# Fitting a nanobody to a helical face of YgiN

A phenylalanine projected from a helix at the heart of this site, with hydrophobic residues to one side and a glutamate one turn away. It belonged to the target, the quinol monooxygenase YgiN from Algoriphagus. All structures and binding outcomes here were predicted by computer, and none was measured.

Target sequence: MKKIQFHAQFNIHPGKEDEFKDLIPQCIEQVKANETGAEQYEWYFNSTGTVCHVLETYTNSKALLAHVANMNKLLEKAFSIADFEGNIYGNLSSELQEMISKLPITNYCLYQSL

Starting nanobody: QWQLVESGGGLVQAGGSLRLSCTASGFEKYLFFMGWYRQTAGNEREWVAWINVFGRPDYADSVKGRFTISRDNAKNTVYLQMNSLKPEDTAVYYCAASQYFRGDKPDADYWGQGTPVTVSS

This is the structural model for those sequences.
Amino acid sequence: MKKIQFHAQFNIHPGKEDEFKDLIPQCIEQVKANETGAEQYEWYFNSTGTVCHVLETYTNSKALLAHVANMNKLLEKAFSIADFEGNIYGNLSSELQEMISKLPITNYCLYQSL
Amino acid sequence: QWQLVESGGGLVQAGGSLRLSCTASGFEKYLFFMGWYRQTAGNEREWVAWINVFGRPDYADSVKGRFTISRDNAKNTVYLQMNSLKPEDTAVYYCAASQYFRGDKPDADYWGQGTPVTVSS
Repeated sequence: MKKIQFHAQFNIHPGKEDEFKDLIPQCIEQVKANETGAEQYEWYFNSTGTVCHVLETYTNSKALLAHVANMNKLLEKAFSIADFEGNIYGNLSSELQEMISKLPITNYCLYQSL
Repeated sequence: QWQLVESGGGLVQAGGSLRLSCTASGFEKYLFFMGWYRQTAGNEREWVAWINVFGRPDYADSVKGRFTISRDNAKNTVYLQMNSLKPEDTAVYYCAASQYFRGDKPDADYWGQGTPVTVSS
């Protein structure tokens, strides 16, 4: 199994909620236009619109690295108006591990499944 | 306490190359942007290049095509490869870092002590 799942959490800075929401259609259009390895890319808000979760699935580490390269400019904006943390599930390539090594991202490997 | 420590400065002939490095330590939060500014005598610091934590670089027009910035997140280190150096590249080069993007380029929140670069004709 080479699939990588990602859960991003953005705690949006006060007053930046509309600016953050304006990024989402742009992110989705870039994934649709440029990525073949994104299998899940879903954006969720809490009831007050102040916390955003993103649930993501990629065919492998290379697909996630390609996603980051494709989205880099939009991610810069998101990280500037929200506090980020994440969980990543799967066996990461060494390149992906190096990319995330100093970010607040925790990796979990599969134990058992259906 | 946090530190940004530059190395790799020195004297080089015009047309030559030099590689600067800067290692960050002691920061409580991750550094989203790391990069370089430079300062010549009598002038304000000039932005040279930034790289974000995902590896996206950006450059001042004066160095595009000649300088390359790269980042090793595991070592918390940024590199500036300077090729085709000109006498006008002579400056003190400062490592800089920022948590957030502000405007068209990151504002520097943190500064190193600087490493001098001299390009002779």

That phenylalanine was F79, and the starting nanobody surrounded it with Y30 and F32 from CDR1 and F54 from CDR2. The target's glutamate, E76, met the nanobody's F32, F33, N52 and R56, while Y100 in CDR3 lay against target H13 and S80. Each step mutated the current lead, the best nanobody up to that point.

## Step 1: F32L + Y100R

F32L + Y100R ranked better than the start and became the current lead. In CDR1, the leucine stayed against target F79 but exchanged E76 for S80. In CDR3, the arginine gave up the tyrosine's contacts with target H13 and S80 and found no lasting partner, while neighbouring F101 settled onto target E76. This step alone could not apportion the gain.

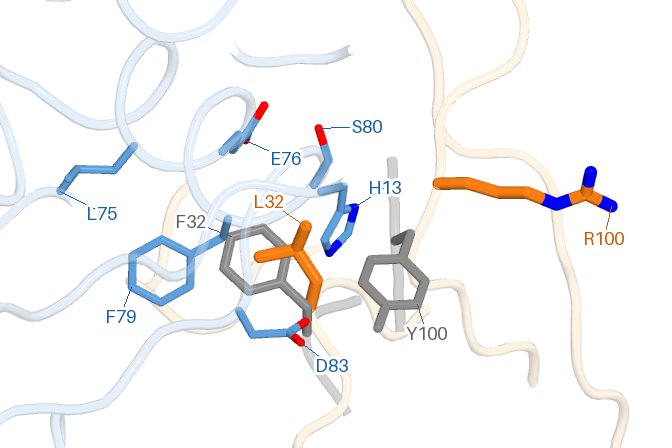
F32L + Y100R near target H13, E76, F79 and S80, with old side chains gray, new ones orange and target residues blue. In every panel, a dashed line is a polar contact in that particular model; a bond that most other predictions lack is treated as absent in the text.

## Step 2: N52P + V53M

The CDR2 pair N52P + V53M was predicted to impair binding severely and was dropped. N52 had hydrogen-bonded to target N72 and E76, and V53 had rested on target L103; the variant could not be placed reliably. Proline has no side-chain amide and constrains the backbone, a plausible cause, though the longer methionine may have contributed.

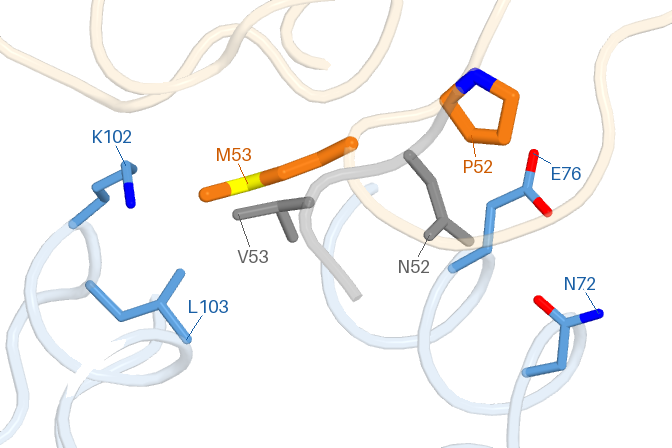
N52P + V53M with target N72, E76, K102 and L103.

## Step 3: N52H + F54Y

With N52H + F54Y, the nanobody was far less likely to bind, by the model, and the current lead stood. F54 had filled a largely hydrophobic patch formed by target V68, N72, L75 and F79. No trustworthy complex emerged. Burying a hydroxyl there could have been costly, as could replacing the amide at 52 with a ring.

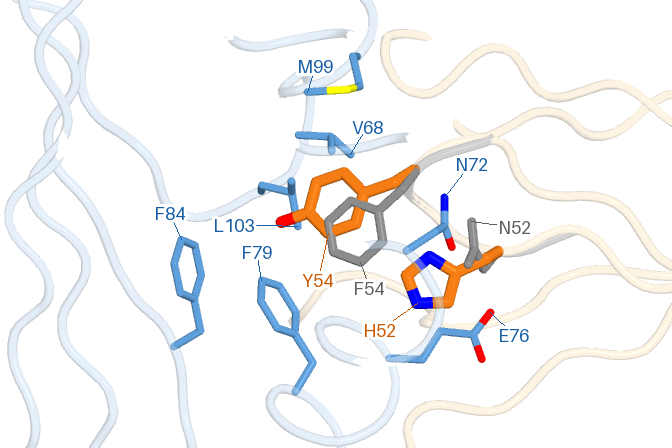
N52H + F54Y laid onto the earlier design's pose, near target V68, N72, E76 and F79.

## Step 4: K29H + F33R

K29H + F33R, both in CDR1, ranked far worse and was discarded. K29 had formed a salt bridge with target D83, and F33 had leaned on target E76. A mostly neutral histidine would be a poor substitute in that bridge, and arginine would remove the aromatic surface. With the binding mode uncertain, neither explanation could be singled out.

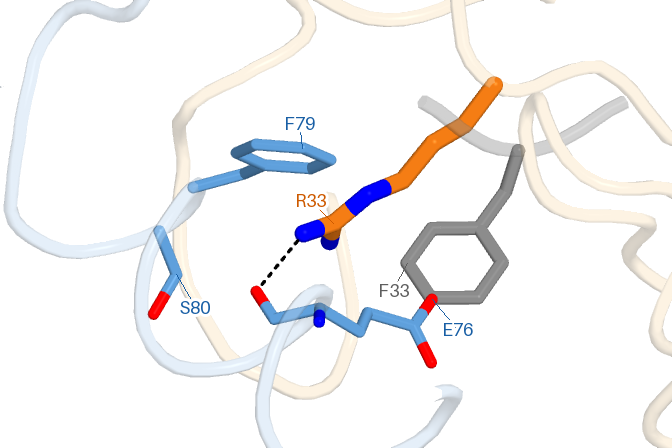
F33R beside target E76, F79 and S80.

## Step 5: F33Y + N52V

F33Y + N52V was expected to reduce affinity sharply, so neither mutation was kept. Both original residues had touched target E76, and the variant found no convincing orientation. Valine's side chain cannot make the asparagine's hydrogen bonds, but the new hydroxyl at 33 might also have disturbed this corner.

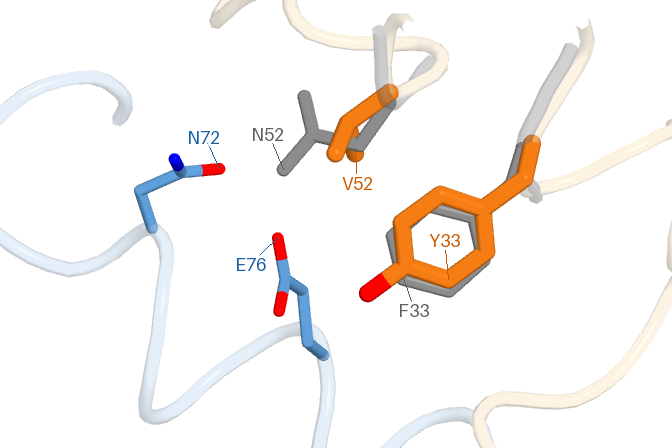
F33Y + N52V with target N72 and E76.

## Step 6: L32G

On its own, L32G was predicted to destabilize the complex greatly, and leucine stayed. It had covered target F79 and S80, and without it the model could not settle on a pose. Glycine probably left a gap over the target's ring and may also have loosened CDR1.

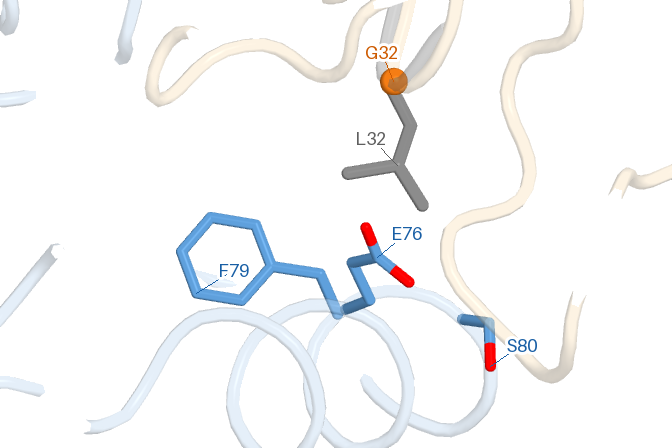
L32G superimposed on the earlier design's pose, with target E76, F79 and S80.

## Step 7: F101L

F101L in CDR3 was predicted to improve binding substantially and joined the current lead. The phenylalanine had lain against target E76 and S80, whereas leucine touched target K77 and S80. Elsewhere, the nanobody's R56 lost its packing against target K73. The smaller side chain may have fitted the helix more easily, and separating two positive residues may have helped, though the contacts did not fully explain so large a gain.

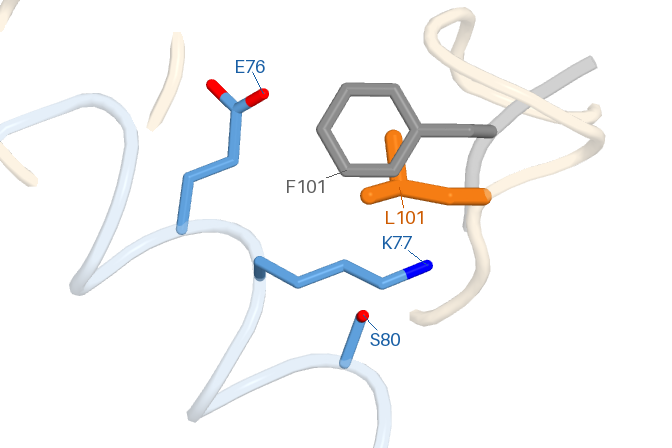
F101L beside target E76, K77 and S80.

## Step 8: Y30F + L32F

Y30F + L32F ranked far below the current lead and was set aside. Y30 had spanned target F79, L103 and P104, with L32 also on F79. The variant had no dependable pose to inspect, so the cost of removing the hydroxyl could not be separated from that of restoring the ring at 32.

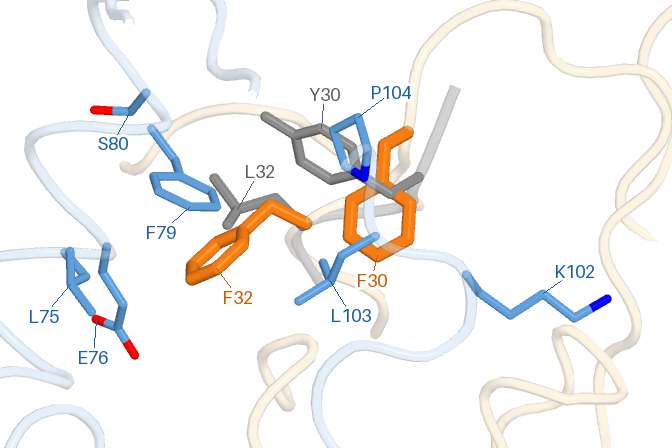
Y30F + L32F among target E76, F79, S80, L103 and P104.

## Step 9: F33Y

Tried alone, F33Y was expected to reduce affinity greatly and was rejected. The tyrosine still rested on target E76 and even added a hydrogen bond to it, so the contacts did not explain the loss. One possibility was that the bond failed to repay the cost of stripping water from the hydroxyl and carboxylate.

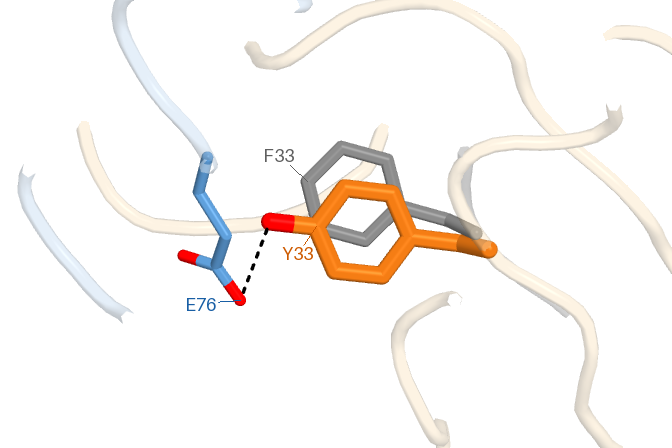
F33Y next to target E76.

## Step 10: Q99N

Q99N left predicted binding essentially unchanged and was not adopted. Either amide at this CDR3 position only grazed target S80, so shortening the side chain presumably had little to disturb.

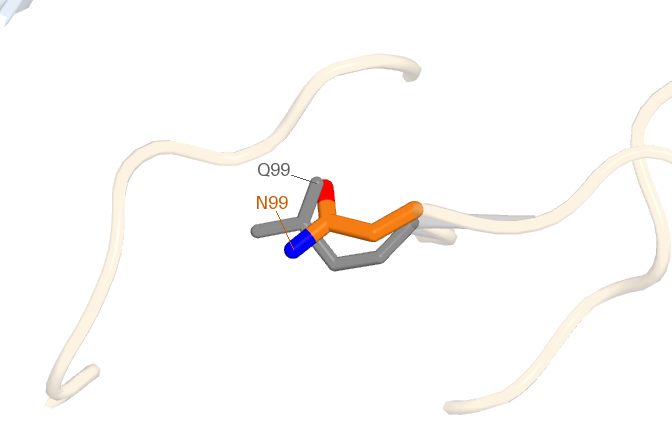
Q99N, with no target residue near enough to be drawn.

## Step 11: N52K

By the model, N52K made binding far less likely, and the asparagine was retained. Its short amide had hydrogen-bonded to target N72 and E76, whereas the lysine variant yielded no credible complex. A charge complementary to the glutamate was apparently no substitute for the amide's length and geometry.

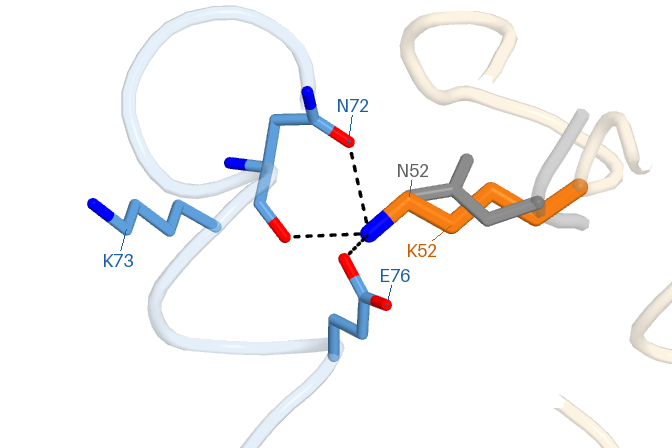
N52K with target N72, K73 and E76.

## Step 12: K29Y + F54L

K29Y + F54L was predicted to destabilize the complex markedly and went no further. Position 29 traded its salt bridge with target D83 for contact with target L103 and P104. At 54, leucine kept target V68 and L75 but lost F79 and N72, including the backbone hydrogen bond to the latter. Losses at either position could have been responsible.

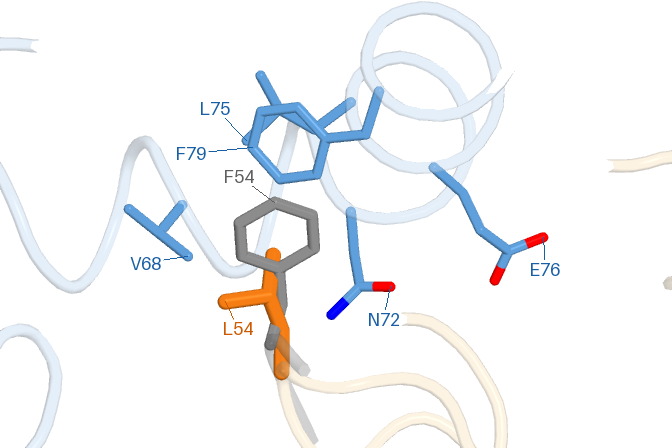
F54L among target V68, N72, L75, E76 and F79.

## Step 13: N52L

N52L ranked far worse, leaving the current lead in place. Leucine is close to asparagine in size, but its side chain cannot hydrogen-bond to target N72 or E76, and the nanobody's placement became uncertain. Together with N52K, this suggested a need for both compactness and polarity.

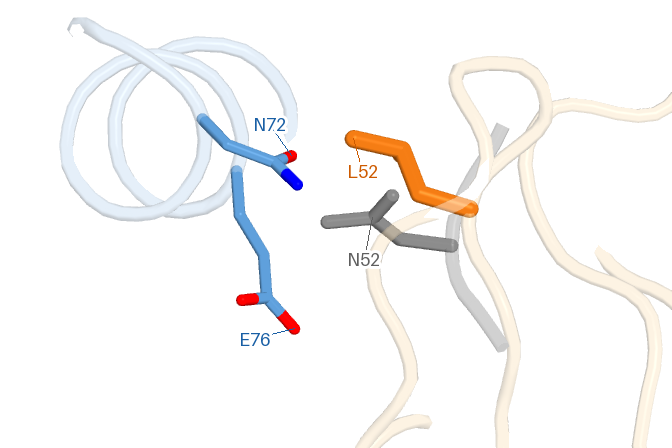
N52L beside target N72 and E76.

## Step 14: L32F

The reversion L32F was predicted to impair binding and was not kept. The ring touched target E76 and F79 in place of F79 and S80, and the nanobody's L101 also lost target S80. New contacts, from N52 to target E76 and from F54 to target M99 and L103, did not compensate. Leucine seemed the better size, which implied that F32L had contributed in step 1.

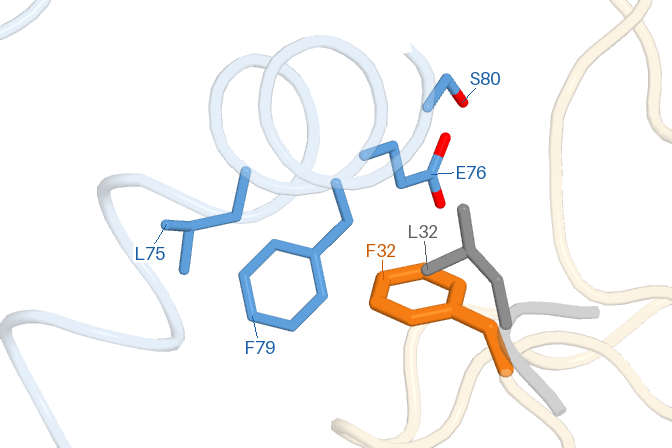
L32F with target L75, E76, F79 and S80.

## Step 15: Y30W + F54R

For Y30W + F54R, the model expected a steep reduction in affinity, and the pair was dropped. Both original rings had bordered target F79, and no reliable arrangement survived their replacement. Arginine would bring a charge against target V68 and L75, while tryptophan might crowd target L103 and P104.

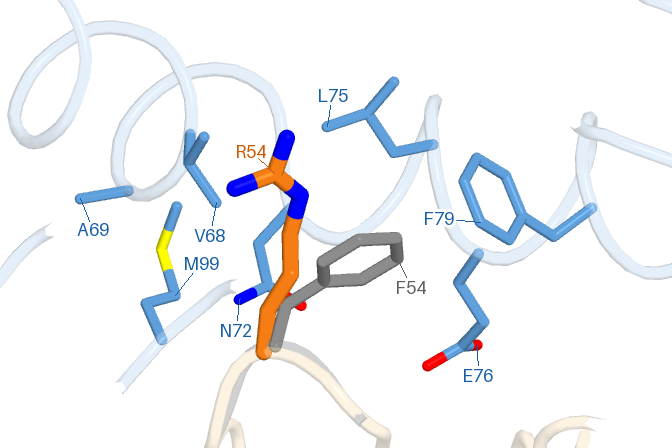
F54R overlaid on the earlier design's pose, near target V68, N72, L75 and F79.

## Step 16: Y30F + F54L

Y30F + F54L was expected to enhance affinity and became the current lead. F30 kept the tyrosine's contacts with target F79, L103 and P104. L54 preserved those with target V68, N72, L75 and F79, along with the backbone hydrogen bond to N72, and the nanobody's V53 now reached F79 too. Trimming both side chains may have let the loops close around that ring. Each mutation had earlier appeared in a far worse pair, so its partner mattered, and neither could take sole credit.

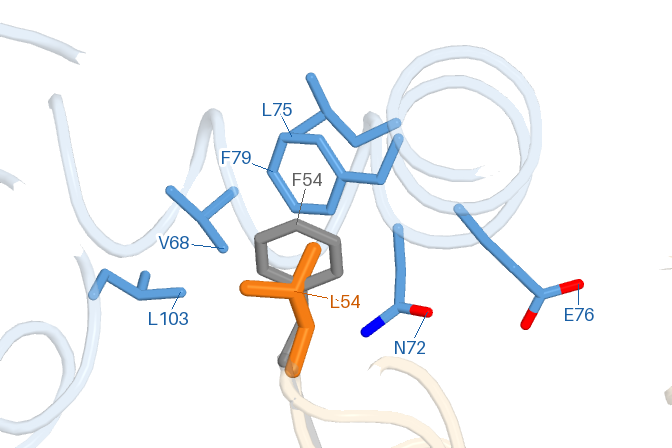
F54L with target V68, N72, L75, F79 and L103.

## Step 17: F30Y + G55A

F30Y + G55A ranked worse and was not carried forward. The restored tyrosine touched target L103 and P104 but no longer F79. In CDR2, glycine had just brushed target N72, and alanine made no persistent contact. The cost might have come from poorer coverage of the target's ring or from a loop conformation that preferred glycine.

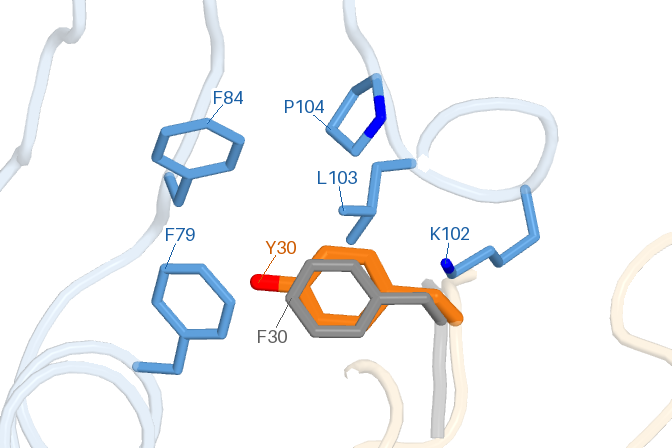
F30Y near target F79, F84, L103 and P104.

## The resulting design and what the target favored

The best design came from step 16 and carried Y30F + F32L + F54L + Y100R + F101L. It ranked far better than the start, and its interface was predicted with confidence.

Final sequence: QWQLVESGGGLVQAGGSLRLSCTASGFEKFLLFMGWYRQTAGNEREWVAWINVLGRPDYADSVKGRFTISRDNAKNTVYLQMNSLKPEDTAVYYCAASQRLRGDKPDADYWGQGTPVTVSS

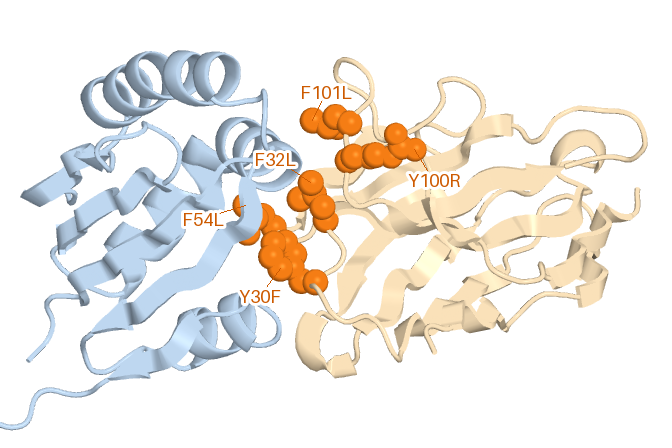
The whole final complex, with the target pale blue, the nanobody pale orange and side chains that differ from the start as orange spheres.

The predictions favored a close hydrophobic collar around target F79, built from the nanobody's F30, L32, V53 and L54 and extending to target V68, L75, L103 and P104. Leucine outperformed both glycine and phenylalanine at 32, while F30 and L54 were supported as a pair. Leucine at 101, against target K77 and S80, gave the clearest gain from a single mutation.

Around that collar, the model preferred asparagine at 52 for its hydrogen bonds to target N72 and E76, and phenylalanine at 33 against E76. Lysine at 29, opposite target D83, looked worth keeping, although it was never changed alone. The changes to avoid, on these predictions, were replacing N52, adding a hydroxyl at 33, and removing or enlarging the leucine side chain at 32. Polar or charged residues at 54 and tryptophan at 30 also looked unfavorable, with less certainty because they came only in pairs.